Shaping a nanobody against a RelE/ParE family toxin

A phenylalanine on a helix presents its aromatic ring at one side of the site studied here. The target is a bacterial type II toxin-antitoxin system RelE/ParE family toxin, and the binder is a nanobody. All structures and binding outcomes below are computed estimates, and none has been measured.

Target sequence: MAWRVEFSTPASEELFSLDVAVQRRIAKYLRDRISTEKDPRRFGKPLLGDKKGLWCYRVGDYRLISLIKESVKIVTIFRVGHRRNIYD

Starting nanobody: QVQLVESGGGLVQAGGSLRLSCAVSGRTSSINFMGWFRQAPGKEREFVAGISWSDGTTYVADSAKGRFTISRDNAKNSVYLQMDSLKPEDTALYYCAAGRFSSREFAYFDSLYQYWGQGTQVTVSS

In silico complex, binder last:
Amino acid sequence: MAWRVEFSTPASEELFSLDVAVQRRIAKYLRDRISTEKDPRRFGKPLLGDKKGLWCYRVGDYRLISLIKESVKIVTIFRVGHRRNIYD
Amino acid sequence: QVQLVESGGGLVQAGGSLRLSCAVSGRTSSINFMGWFRQAPGKEREFVAGISWSDGTTYVADSAKGRFTISRDNAKNSVYLQMDSLKPEDTALYYCAAGRFSSREFAYFDSLYQYWGQGTQVTVSS
């Protein structure tokens, strides 16, 4: 069963505020690399410290902060933003 | 304030055809993309086909390529899914959905569609 990608409402709003070209790159990244039969953790990196338990994907200068829900095979994106702003 | 109502579902034999309709009403200016999804019992909901609201460009999932065609009738504010060469594995509840996104790569992510119909059942017997 392939992994599914979902967006929280705030993440979808952040996503749609980006330039269309950036939106397209993020969508293609998620479809081609994450929403597959393979483990989504083969890309990105775990976050540490006060964000422990979260996973970060990198698409150019943009970051996707996510939660990987193994039991239901869902990756939930709950923040989308430029690397300069995403950790605020 | 967008309402989507599907129709055209039913029972059909394998190899047959069916045309689904999605009537769109309300504030259609908030729609940029329309999609058809389906969900079989025990399976995840999956993208079938989509169409850009503004220019009519279509996108079809690999499982449906060559067999299903999506179209829009602007005069009737309706979207259609023509399903040909139906197989038992096409049996599912089919949903029409509307999204505000503009990039077609988002068409596959059901959580990005803001408006959903109630679904119409398609059953393909062998």

Numbering runs sequentially along each chain, without an antibody scheme. The phenylalanine is the target's F16, in a site that combines helical residues from S12 to R31 with a strand from R4 to F7. The nanobody meets it mainly through CDR3, where every replacement lies unless noted. Each candidate is built on the current lead, initially the starting design, and compared with it.

What happens with R to V at position 104 and E to V at position 105? The candidate is expected to be a much weaker binder. In the lead, R104 has no lasting contact, while E105 lies against target R24 and A27. The new complex cannot be placed reliably, but losing an acid beside a basic helix is a plausible cost.

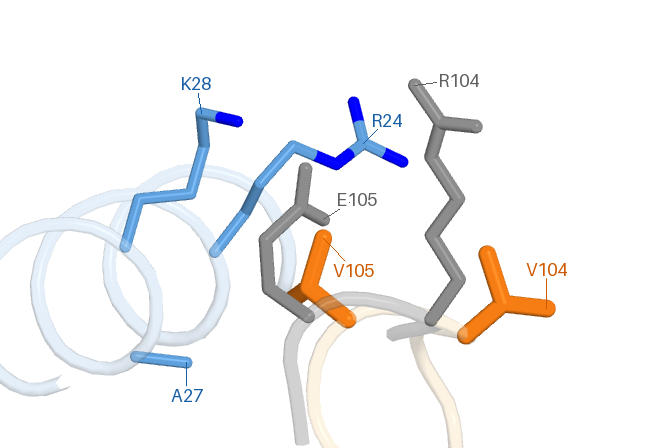
R to V at 104 and E to V at 105 near target R24, A27 and K28, with old side chains gray, new ones orange and target residues blue. Each close-up shows one of several predicted models, with close polar atoms joined by dashes; the text goes by what most predictions agree on, which may be fewer bonds.

How about E to Y at position 105 with L to W at position 112? A weaker binder is expected. Binder L112 normally sits among target F7, S12 and F16, where tryptophan may be too bulky, and tyrosine removes the charge at 105. With no dependable model of the complex, either could be responsible.

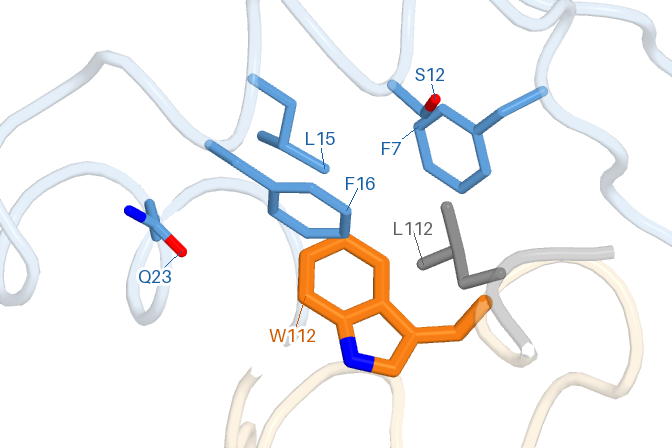
L to W at 112, laid onto the earlier pose, with target F7, S12, L15 and F16.

What follows from Y to P at position 108 and S to D at position 111? Binding is expected to be far weaker. The lead's Y108 hydrogen-bonds to target R31, and its S111 touches target E6 and hydrogen-bonds to the F7 backbone. The new arrangement is uncertain, but proline could distort the loop and aspartate could repel E6.

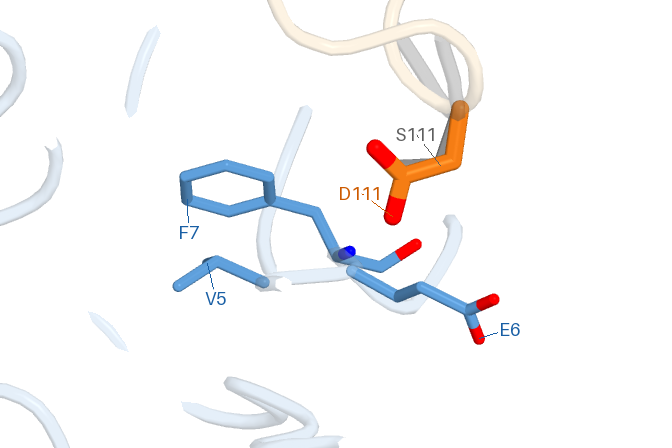
S to D at 111, laid onto the earlier pose, with target V5, E6 and F7.

Where do F to Y at position 101 and F to D at position 106 leave the design? It is expected to bind about as well as before, so the lead stays. Tyrosine keeps the contact with target F16. Aspartate only grazes target L15, Q23 and A27, which the binder's F106 rested against, suggesting that this ring is dispensable.

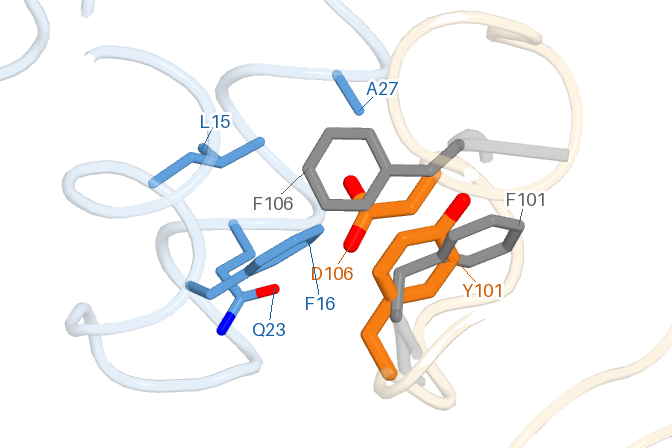
F to Y at 101 and F to D at 106, with target L15, F16, Q23 and A27.

What about F to Y at position 106 and L to M at position 112? This is expected to be a far weaker binder, with no trustworthy placement on the target. Both original side chains face largely nonpolar surface, near target L15 and F7 respectively. An added hydroxyl or a longer, more flexible chain might fit poorly there.

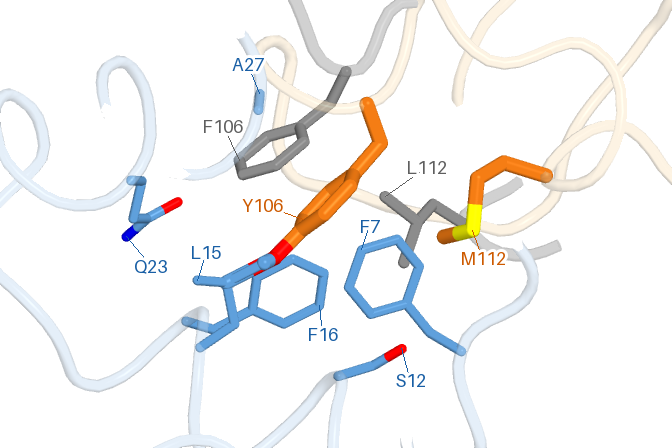
F to Y at 106 and L to M at 112, with target F7, L15, F16 and A27.

How do F to L at position 106 and Y to L at position 108 fare? The candidate is expected to be a much stronger binder and becomes the current lead. Binder L106 keeps target L15 and A27 but lets go of Q23, while L108 leans on target R31 without the former hydrogen bond. Smaller nonpolar side chains may let the loop settle better, though this pair alone cannot show which matters.

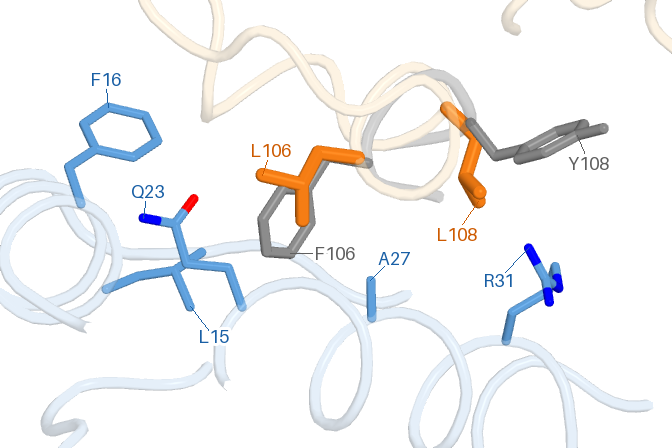
F to L at 106 and Y to L at 108, with target L15, Q23, A27 and R31.

What comes of S to R at position 102 and F to Y at position 109? The expectation is a weaker binder. Where serine made no regular contact, arginine reaches target V20 and hydrogen-bonds with L18 and Q23. However, Y109 keeps target V5, F7 and L30 while losing A27, and binder L108 leaves R31. The hydroxyl may unsettle this hydrophobic patch, despite the contacts gained elsewhere.

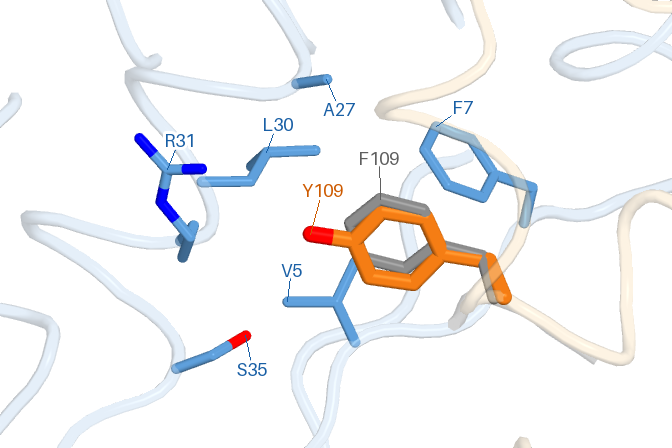
F to Y at 109, with target V5, F7, A27 and L30.

And E to D at position 105 with S to N at position 111? A much weaker binder is expected. The shorter acid leaves target R24 and K28 for A27 and a salt bridge with R31. Asparagine keeps the hydrogen bond to the target's F7 backbone but no longer nestles against that residue. The whole binder shifts and its L106 loses target L15, which may outweigh the new salt bridge.

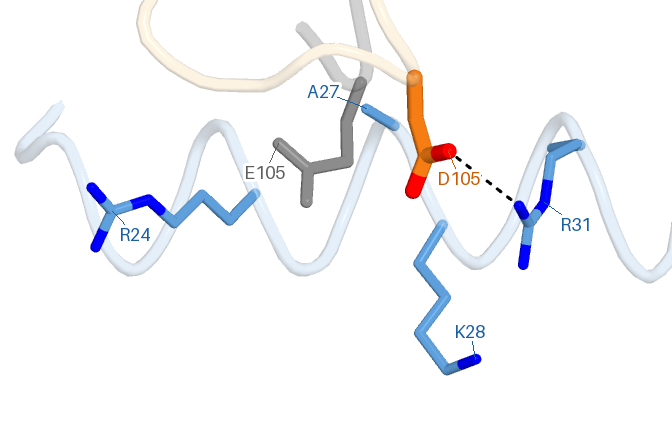
E to D at 105, with target R24, A27, K28 and R31.

What do F to Y at position 101 and S to R at position 111 do together? They are expected to give a far weaker binder, whose position is unresolved. Tyrosine at 101, beside target F16, appeared earlier without evident harm, so suspicion falls on the arginine. It may be too large for serine's place against target E6 and F7.

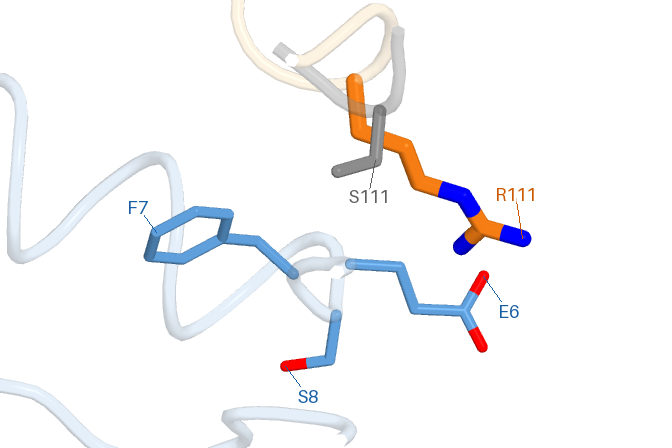
S to R at 111, with target E6, F7 and S8.

How does the design respond to S to A at position 103 and R to V at position 104? It is expected to be a stronger binder, and both replacements carry forward. Serine brushed target R24, alanine brushes V20, Q23 and R24, and position 104 still has no lasting contact. Elsewhere, binder E44 meets target M1 and binder Y59 hydrogen-bonds to R31. Shedding a positive charge near a basic helix may help. The result also casts suspicion on valine at 105 in the first candidate.

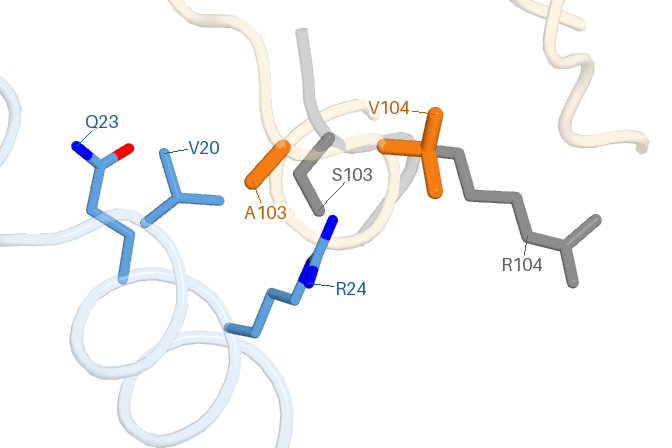
S to A at 103 and R to V at 104, with target V20, Q23 and R24.

What does L to H at position 112 do alone? The candidate is expected to be a much weaker binder. The lead's leucine fills a hollow lined by target F7, S12, L15 and F16. No reliable complex emerges with histidine, whose flat, polar ring probably suits these greasy walls poorly.

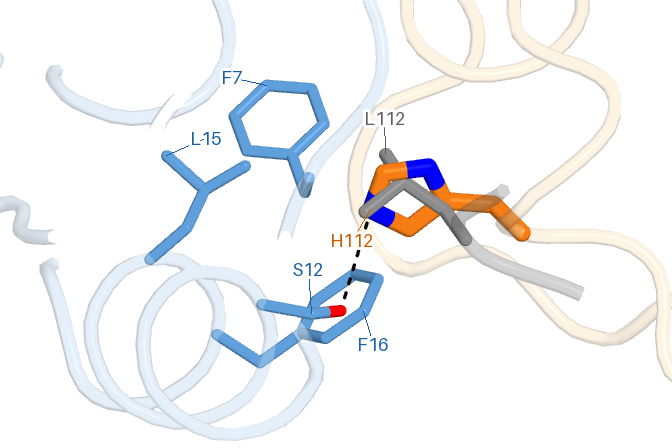
L to H at 112, with target F7, S12, L15 and F16.

What of Y to W at position 59, in CDR2, with L to G at position 112? Far weaker binding is expected. The nanobody sits in a different orientation, with W59 lacking tyrosine's hydrogen bond to target R31 and G112 out of the hollow, just skimming R31. Removing the leucine side chain plausibly removes an anchor, though tryptophan may contribute.

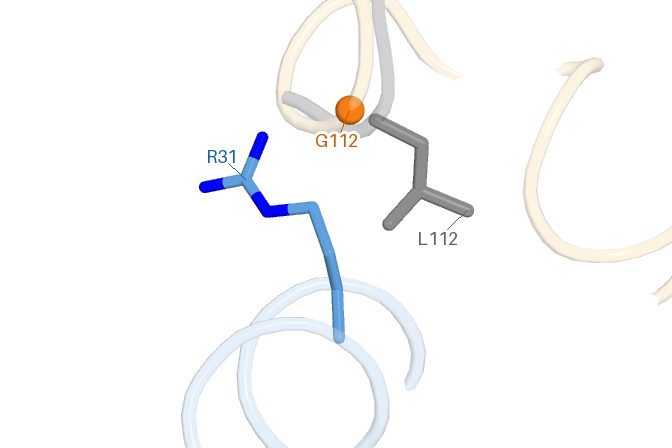
L to G at 112 near target R31, with the old binder laid onto the new pose.

How do E to K at position 105 and F to Y at position 109 compare? This candidate is expected to be a much weaker binder. Glutamate lay along target R24 and K28, forming a salt bridge with R24, whereas lysine puts a positive charge near R31. Tyrosine again loses target A27, and binder Y59 and L108 both lose R31. Repulsion probably adds to any cost of the hydroxyl.

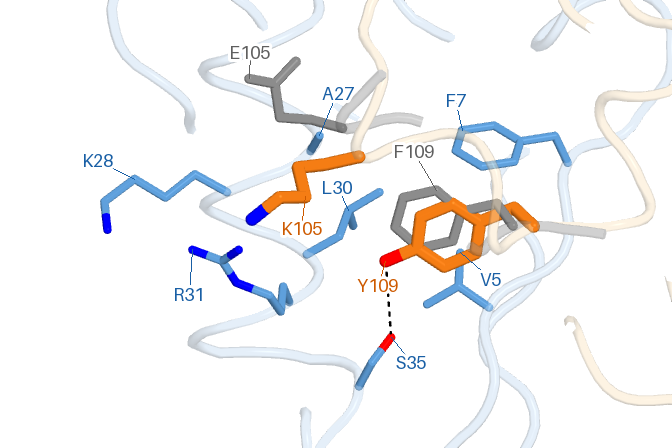
E to K at 105 and F to Y at 109, with target V5, F7, K28 and R31.

What if L to Y at position 108 restores the original residue? Binding is expected to be about the same, and the lead keeps its leucine. Either side chain rests on target R31, although with tyrosine the binder's E44 loses M1 and its E105 loses K28. This suggests that the earlier paired gain came mainly from leucine at 106.

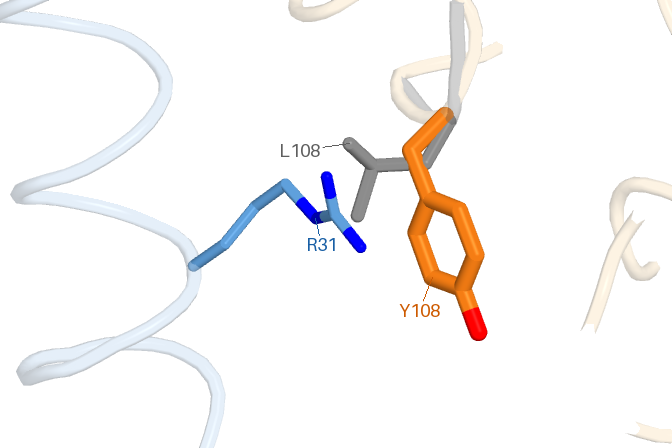
L to Y at 108, with target R31.

What results from F to R at position 109 and L to P at position 112? A far weaker binder is expected, bound in a different way. Arginine leaves target V5, F7, A27 and L30 to hydrogen-bond with Q23, close to the similarly charged R24. Proline makes none of leucine's contacts. Little seems left to hold the loop on the hydrophobic surface.

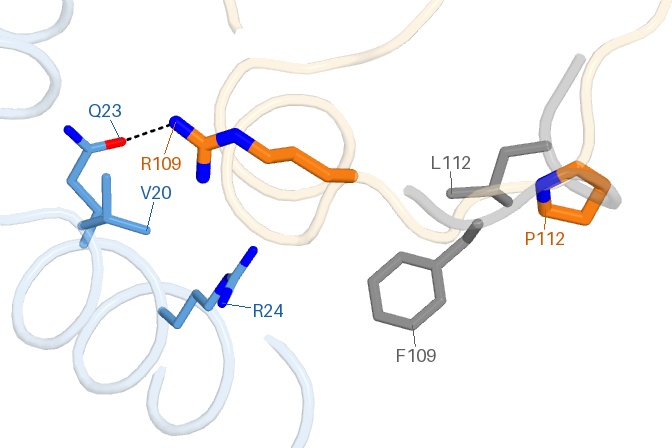
F to R at 109 and L to P at 112 near target V20, Q23 and R24, with the old binder laid onto the new pose.

How does L to I at position 112 turn out? It is expected to make a weaker binder. Isoleucine keeps target F7, S12 and F16 but misses L15, while binder A103 gains Q23 and binder Q114 gains F16. The two side chains are equal in size, so branching nearer the backbone probably spoils the fit.

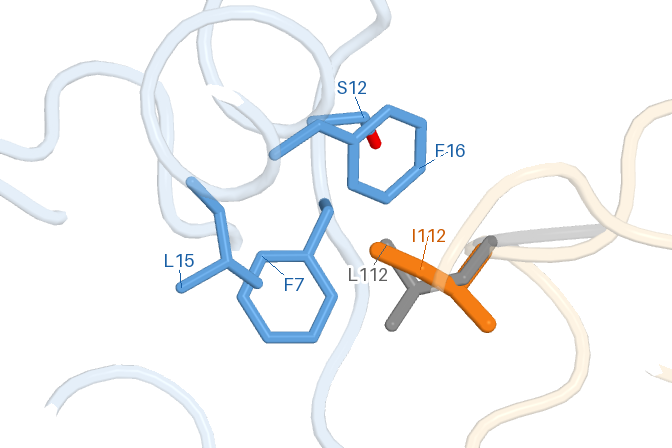
L to I at 112, with target F7, S12, L15 and F16.

What happens with R to N at position 100? The candidate is expected to be a stronger binder and becomes the current lead. Arginine's salt bridge with target E13 disappears, and asparagine makes no steady contact. Binder A103 settles against target Q23 and R24, and binder L106 gains F16, while the contacts of binder E44 with M1 and Y59 with R31 are lost. The loop may seat better, but the contacts do not fully explain the gain.

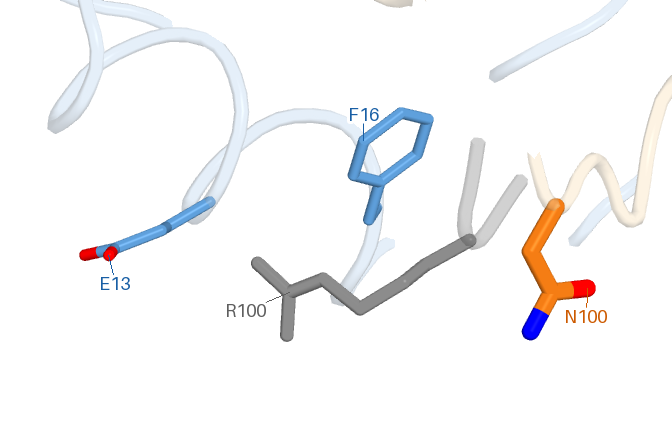
R to N at 100, with target E13 and F16.

This design is the best overall. It carries N100, A103, V104, L106 and L108, has a confidently modelled interface, and is expected to be a much stronger binder than the start.

Final nanobody: QVQLVESGGGLVQAGGSLRLSCAVSGRTSSINFMGWFRQAPGKEREFVAGISWSDGTTYVADSAKGRFTISRDNAKNSVYLQMDSLKPEDTALYYCAAGNFSAVELALFDSLYQYWGQGTQVTVSS

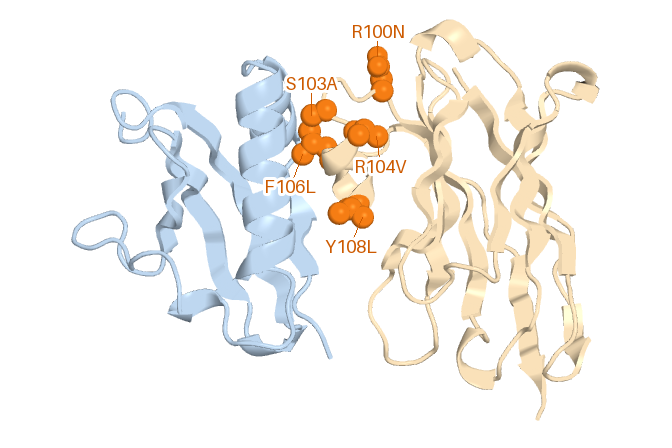
The final complex, with the target pale blue, the binder pale orange and side chains that differ from the start as orange spheres.

The predictions favor a nonpolar core on this target. Binder position 112 wants leucine in the hollow of target F7, S12, L15 and F16, where even isoleucine falls short. Phenylalanine at 109 covers target V5, F7, A27 and L30, and leucine at 106 lies across L15, F16, Q23 and A27. An aromatic ring at 101 meets target F16, while 108 accepts leucine or tyrosine against R31.

Around that core, they favor glutamate at 105 beside target R24 and K28, and a small serine at 111 bonded to the F7 backbone. Aspartate at 110, never varied, pairs with target R4. The best design also has uncharged residues at 100 and 104 and alanine at 103. The models argue against positive charge near the basic helix, larger or charged residues at 111, and polar groups at 109 or 112, although much of that evidence comes from paired replacements.